# A nanobody interface with an AsnC family regulator

The target was an AsnC family transcriptional regulator from the Terrabacteria group.

Target sequence: MITAFVMIQARRELIPETGEAIAELPGVAEVYSVTGEWDLIALLRLTDFEQLDDVVTMGLRKMPGVERTQTFLAFRAYPKKLLEQGFGLGSEAIE

Starting nanobody sequence: EVQLLESGGGEVQPGGSLRLSCAASGFTYSTLWQSWYRQAPGKQREWVSIITQLGVTLYAESVKGRFTISRDNAKNTLYLQMSSLRAEDTAVYYCARLELLGPSPYAPLKLYWGQGTLVTVKP

The predicted pose of the binder on its target:
């Protein structure tokens, strides 16, 4: 499992539609509108680097509303440990 | 064999209307996006409109309010209704389809293009 964060600059008038369209792509887990210099951040969960290149190049960069992207590949995660005592989250919460 | 076939182009006066169609055949996997692009003489190909698998539509600013993208999934056909046509809309119009090439969500992506249909708006 590979995790990547893609920062996206989108055409101002198309930001919501661009976010919705990107969220439909396979390998895209979540898309957020953000403040600052970038417009959207896409969280990608992928199987390998070839899929990362494919999704970014053929999916994101071909998306008509997308002007510019910057990809941050995560190579280590530091998740909050969930202890068994008192834990009541749903069955899919860990992934 | 996959194929995209555009039709409906022709000559029209300014202010007129045309409806383009793009019939798709041979596609067996998931279509992620369907879109229209256009290319005027001497210019680069530019996007016009896109419709996603879930029906989200996007339009280039230059056509917003005048063009409408739609589809008929039963006929596997994409449409572009063009209204209030202007001379600057003269171009070869192409449909395109982004496909996921396999049943896995991790399968490769590929963008397919049609052959184009000419729209001419006379001055």
């Amino acid at each position: 499992m590979i995790t990547a964060f893609v920062m996206i600059q989108a055409r101002r008038e198309l930001i919501p539609e661009t976010g919705e369209a990107i969220a439909e792509l396979p390998g895209v887990a979540e898309v957020y509108s953000v403040t600052g210099e970038w417009d959207l951040i896409a969280l990608l969960r992928l199987t390998d680097f070839e899929q990362l290149d494919d999704v970014v190049t053929m999916g994101l960069r071909k998306m008509p509303g997308v002007e510019r992207t910057q990809t941050f590949l995560a190579f280590r995660a530091y998740p909050k440990k969930l202890l068994e005592q008192g834990f009541g989250l749903g069955s899919e919460a860990i992934e | 064999e996959v194929q995209l076939l555009e039709s409906g182009g022709g000559e029209v006066q300014p202010g007129g209307s045309l409806r383009l169609s793009c019939a798709a055949s041979g596609f067996t996997y998931s279509t992620l996006w369907q879109s229209w692009y256009r290319q005027a003489p001497g210019k680069q190909r530019e996007w016009v409109s896109i419709i996603t698998q879930l029906g989200v539509t996007l339009y280039a600013e230059s056509v917003k309010g005048r063009f409408t993208i739609s589809r008929d999934n039963a006929k596997n056909t994409l449409y572009l209704q063009m209204s209030s046509l202007r001379a600057e809309d003269t171009a070869v119009y192409y449909c395109a389809r982004l496909e996921l090439l396999g049943p896995s969500p991790y399968a490769p992506l590929k963008l397919y293009w049609g052959q184009g249909t000419l729209v001419t708006v006379k001055p």

All structures and binding effects described here were computed rather than measured.

## CDR3 and CDR1 near the target's loops

The first variant, Y106P in CDR3 (numbered sequentially along the chain), was predicted to improve binding. Binder Tyr106 had rested against target Thr47 and Gln51, whereas proline met Asp48 and Gln51. Binder Pro105 also gained contact with target Pro26, and binder Trp33 with target Lys62. Proline restricts the backbone and may have steadied the loop. This variant became the parent sequence, the base for further replacements.

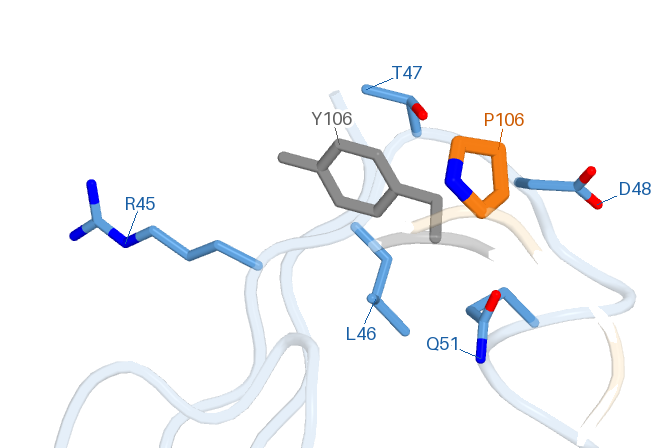
Y106P beside target Thr47, Asp48 and Gln51, with the old side chain gray, the new one orange and target residues blue. Throughout, dashed lines are the polar contacts of just the one model drawn; only those that persist from model to model count as bonds in the text.

With L32N in CDR1, predicted binding was much weaker. Leucine had lain against target Pro26, and with asparagine the nanobody could not be placed reliably. A polar amide was probably a poor partner for the nonpolar proline ring.

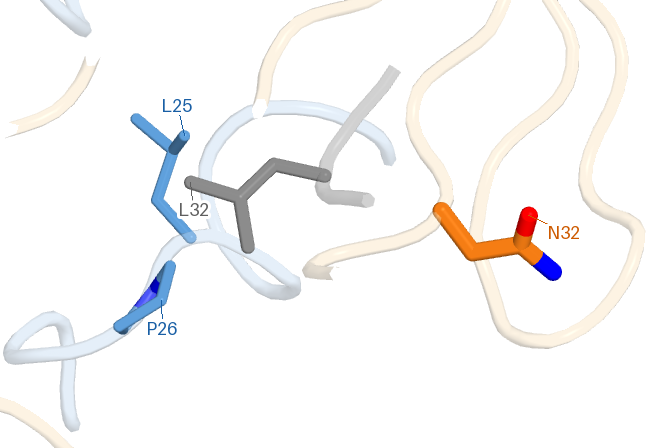
L32N near target Leu25 and Pro26.

## CDR2 and the tip of CDR3

T52N in CDR2 sharply decreased predicted affinity. Binder Thr52 had touched target Ala21 and Glu24 and formed a hydrogen bond with the glutamate. The variant gave no dependable complex. Asparagine can also donate hydrogen bonds, but its different reach and shape may not have fitted against this helix.

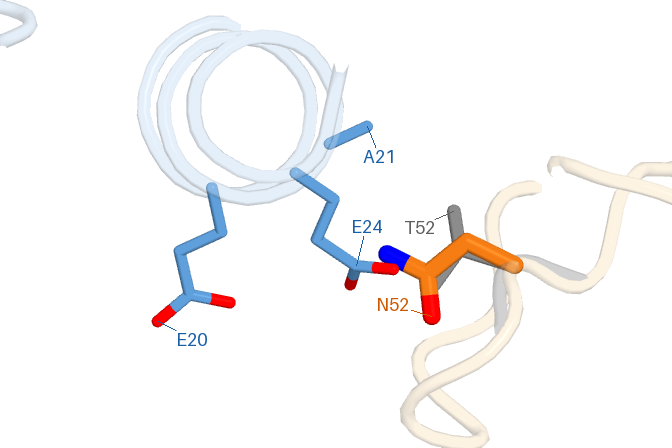
T52N laid onto the parent's pose, with target Glu20, Ala21 and Glu24.

I50M, also in CDR2, was predicted to improve binding greatly. In the parent sequence, Ile50 contacted target Pro64, while methionine reached both Met63 and Pro64. Its longer, flexible side chain plausibly fitted this hydrophobic loop more closely. Although binder Trp33 lost its contact with target Lys62, the variant became the parent sequence.

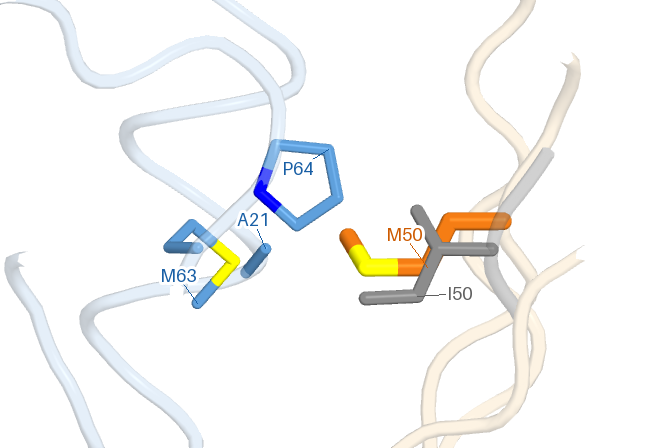
I50M with target Ala21, Met63 and Pro64.

P105M in CDR3 left predicted binding about the same. Methionine kept the proline's contact with target Pro26 and added Gln51, while binder Leu32 picked up target Leu25. The added contacts brought no clear benefit, and the replacement was not kept.

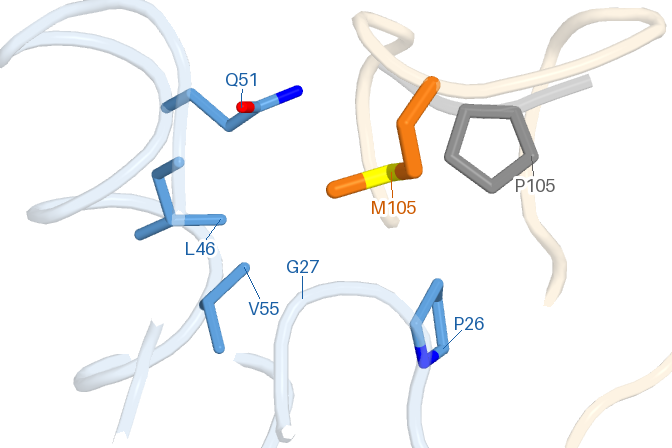
P105M near target Pro26, Gln51 and Val55.

Predicted affinity decreased steeply with L58W in CDR2. Binder Leu58 had leaned on Glu17 in a target helix, and no convincing bound arrangement emerged with tryptophan. The large indole may have been hard to accommodate there.

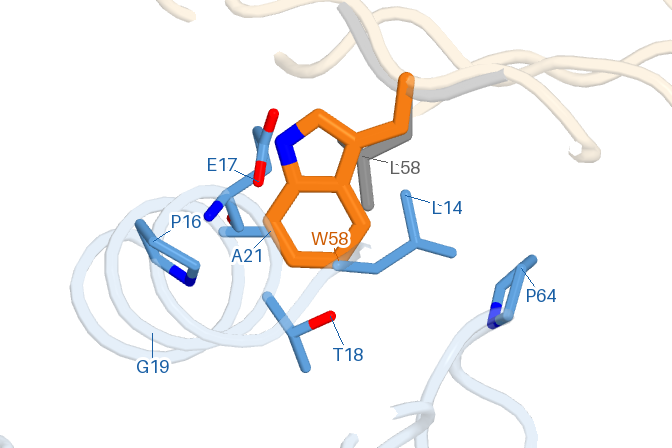
L58W laid onto the parent's pose, with target Leu14, Glu17, Thr18 and Pro64.

At the same position, L58H was predicted to impair binding severely. The leucine's packing against target Glu17 again gave way to an uncertain placement. Because histidine is much smaller than tryptophan, bulk alone was an unlikely explanation. Both results suggested that the site preferred an aliphatic side chain to a flat ring.

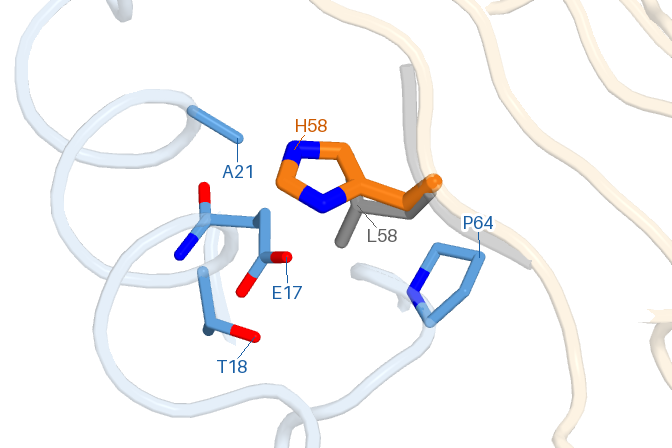
L58H laid onto the parent's pose, with target Glu17, Thr18, Ala21 and Pro64.

## The helical surface around target Ala21 and Met58

L98Q in CDR3 made predicted binding weaker. Leucine had only grazed target Leu25, Met58 and Gly59, whereas glutamine formed a hydrogen bond to the Met58 backbone. That bond may not have repaid the cost of taking an amide out of water into largely nonpolar surroundings.

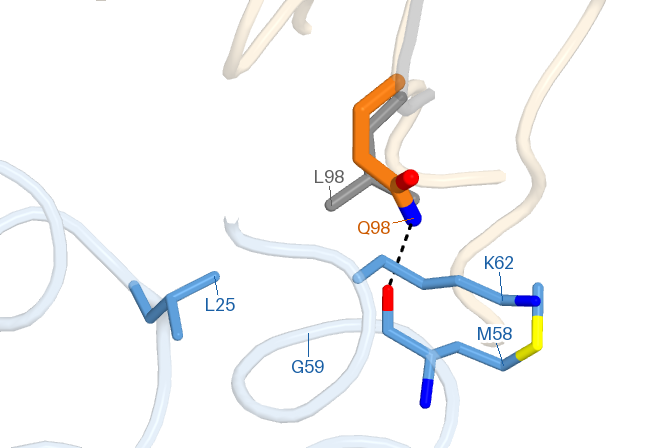
L98Q among target Leu25, Met58, Gly59 and Lys62.

Predicted affinity also decreased with L98F. Phenylalanine made fuller contact with target Met58 and Gly59 than leucine had, and binder Leu100 gained contact with target Pro26, so the contacts did not explain the loss. Taken with the glutamine result, it suggested that a nonpolar side chain of moderate size suited position 98.

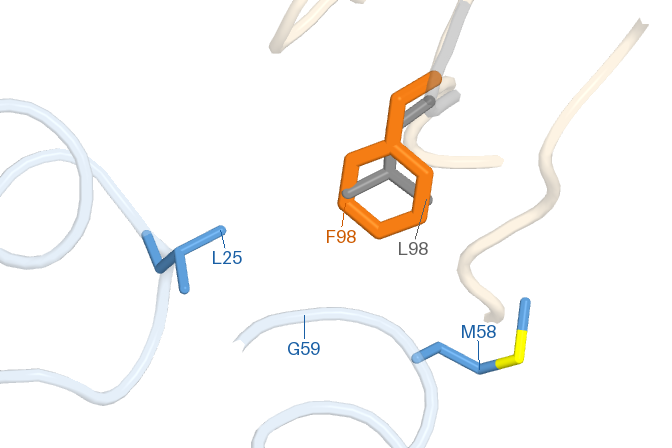
L98F beside target Leu25, Met58 and Gly59.

W33F in CDR1 had little effect on predicted binding. Tryptophan had contacted target Met63 and Pro64, while phenylalanine lay against Ala21, Leu25 and Met63. Either aromatic side chain appeared able to cover this hydrophobic patch, and the parent sequence retained Trp33.

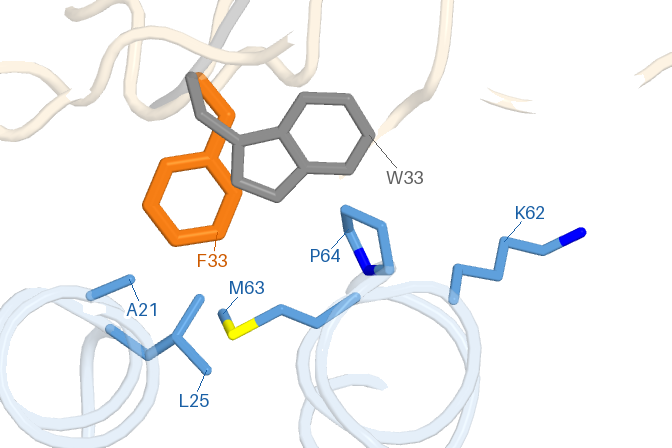
W33F with target Ala21, Leu25, Met63 and Pro64.

For T52G in CDR2, predicted binding was far weaker. Glycine removed the side chain at a position that had packed against target Ala21 and hydrogen-bonded to Glu24, and no reliable complex was obtained. Since asparagine had fared similarly, the site probably depended on threonine's particular combination of compact shape and hydroxyl group.

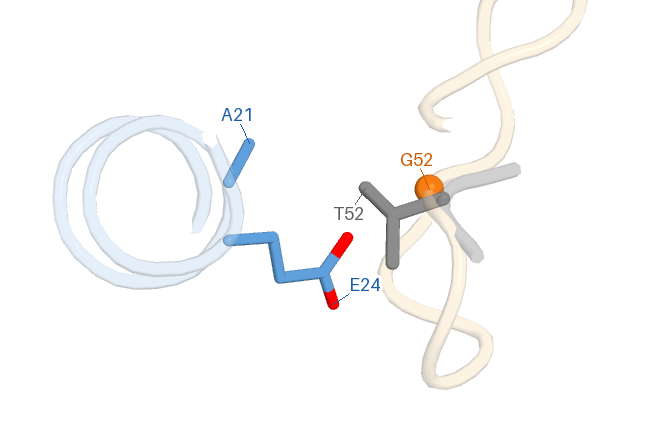
T52G opposite target Ala21 and Glu24.

## The flanks of CDR3

Predicted affinity was essentially unchanged by P105A. Alanine only brushed target Pro26 and Gln51, where proline had sat against Pro26, and binder Leu32 gained contact with target Leu25. With both methionine and alanine tolerated, side-chain packing at position 105 seemed to matter little. Proline stayed.

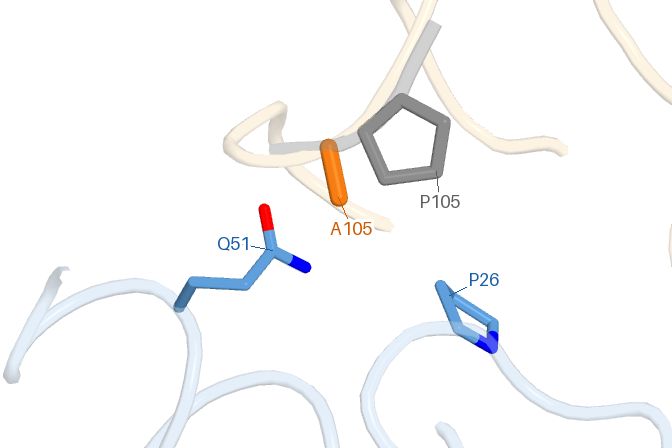
P105A near target Pro26 and Gln51.

L111W increased predicted affinity. Leucine had scarcely reached target Met58, but tryptophan formed a hydrogen bond to its backbone and lay against target Lys62. An indole offers both an NH donor and a broad face for lysine's hydrocarbon chain, which may explain the gain. Binder Trp33 also acquired contacts with target Ala21 and Leu25, including a hydrogen bond to the Ala21 backbone. This variant became the parent sequence.

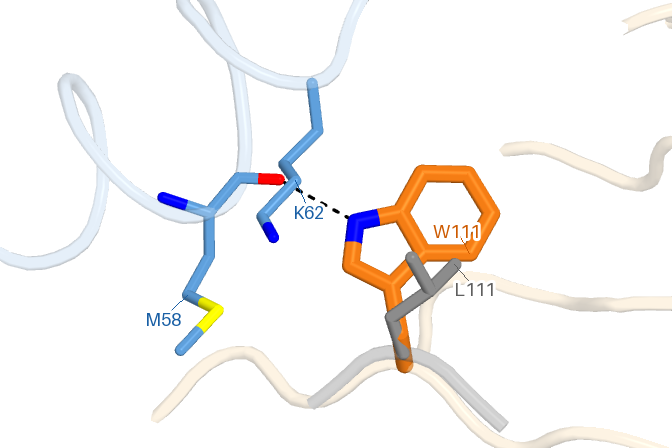
L111W beside target Met58 and Lys62.

## Around target Glu24 and Asp54

Q53Y in CDR2 was predicted to impair binding greatly. Binder Gln53 had made a backbone hydrogen bond with target Glu24, whereas tyrosine was left in only marginal contact. The ring may have shifted the loop, illustrating how a side-chain replacement can disturb a backbone interaction.

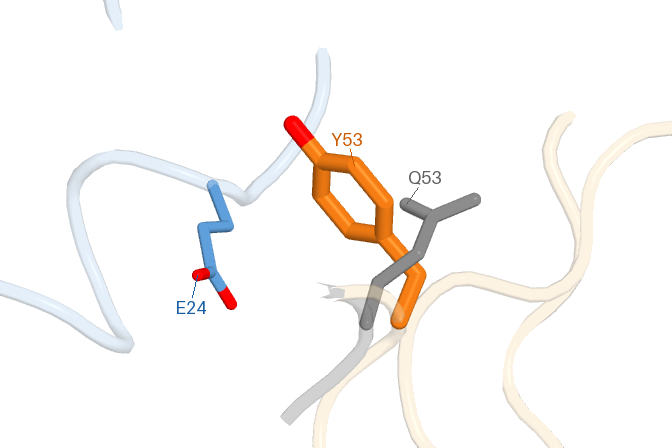
Q53Y next to target Glu24.

With V56L in CDR2, predicted binding stayed about level. Leucine preserved valine's contacts with target Glu17 and Glu20 and added Ala21. However, binder Leu58 lost contact with target Met63, and binder Leu109 lost its backbone hydrogen bond to target Asp54. These changes may have cancelled out, and Val56 was retained.

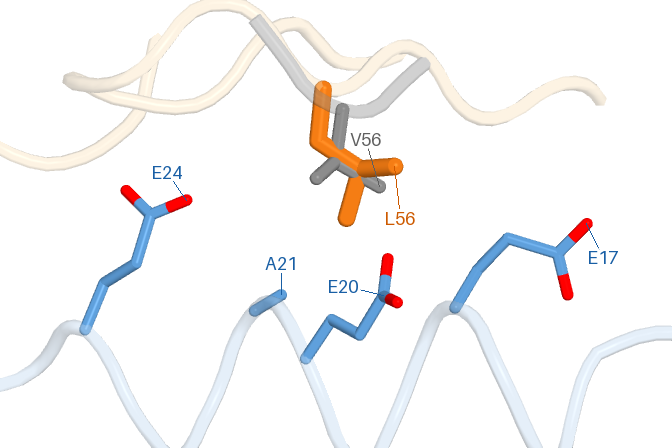
V56L along target Glu17, Glu20, Ala21 and Glu24.

W33F, now made in the parent sequence containing Trp111, again left predicted affinity about the same. Phenylalanine kept contact with target Ala21, Leu25 and Met63 but gave up Gly59 and the hydrogen bond to Ala21. Binder Met50 and Leu58 lost contact with target Met63, and binder Leu109 took over from Leu100 against target Pro26. The hydrogen bond therefore seemed dispensable, although Trp33 was kept.

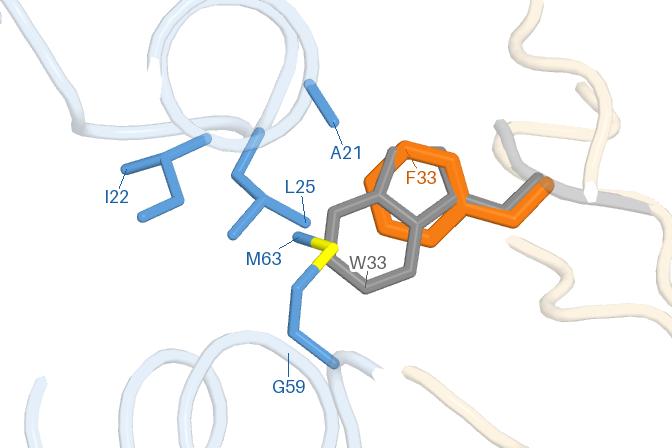
W33F with target Ala21, Leu25, Gly59 and Met63.

P108H in CDR3 produced no clear change in predicted binding. Both proline and histidine merely skimmed target Asp54, consistent with a peripheral position. Target Pro26 gained binder Leu109 as a partner while losing Leu32 and Pro105. The replacement was not carried forward.

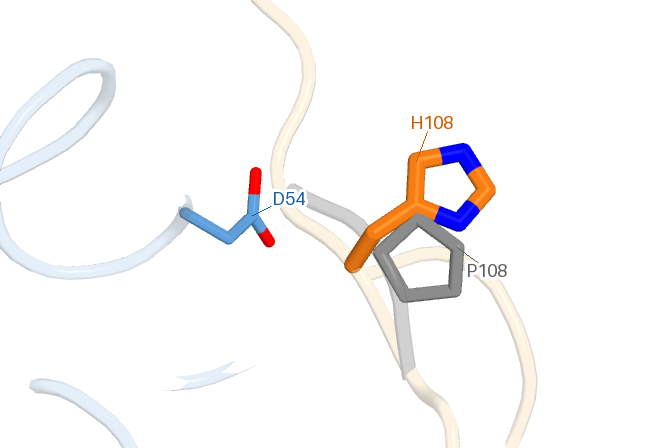
P108H near target Asp54.

Predicted affinity held steady with L54K in CDR2. Like leucine, lysine rested against target Glu24 and made a backbone hydrogen bond to it. No salt bridge appeared despite the opposite charges, suggesting that backbone placement mattered more than charge here. The parent sequence was unchanged.

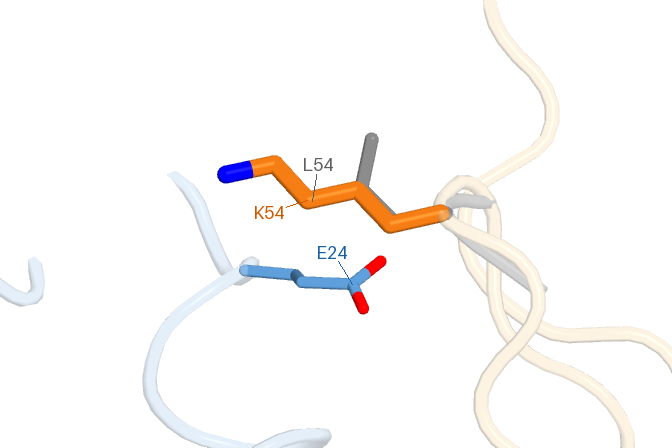
L54K beside target Glu24.

## The interface as a whole

The best design carried I50M+Y106P+L111W. Its predicted binding was much stronger than that of the starting nanobody, and its interface was modelled with confidence.

Final sequence: EVQLLESGGGEVQPGGSLRLSCAASGFTYSTLWQSWYRQAPGKQREWVSMITQLGVTLYAESVKGRFTISRDNAKNTLYLQMSSLRAEDTAVYYCARLELLGPSPPAPLKWYWGQGTLVTVKP

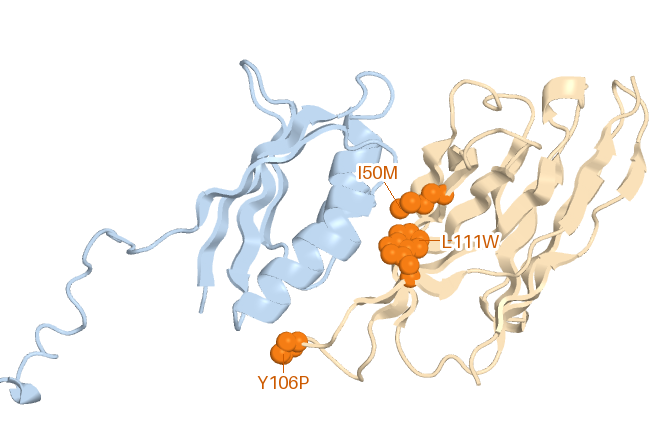
The final complex, with the target pale blue, the binder pale orange and side chains that differ from the start as orange spheres.

The predictions favored a binder that covered the target's nonpolar surface with well-fitted side chains. Methionine at binder position 50 suited target Met63 and Pro64, and either tryptophan or phenylalanine at 33 suited target Ala21, Leu25 and Met63. In CDR3, they favored proline at 106 and tryptophan at 111, the latter reaching target Lys62 and the Met58 backbone. Around target Glu24, they favored keeping binder Thr52 and Gln53 with their hydrogen bonds.

Leucine remained the preferred residue among those tried at binder positions 32, 58 and 98. The replacements to avoid were asparagine at 32, asparagine or glycine at 52, tyrosine at 53, tryptophan or histidine at 58 and, less severely, glutamine or phenylalanine at 98. Positions 54, 56, 105 and 108 tolerated the replacements tested, but neither extra contacts nor a complementary charge at those sites increased predicted affinity.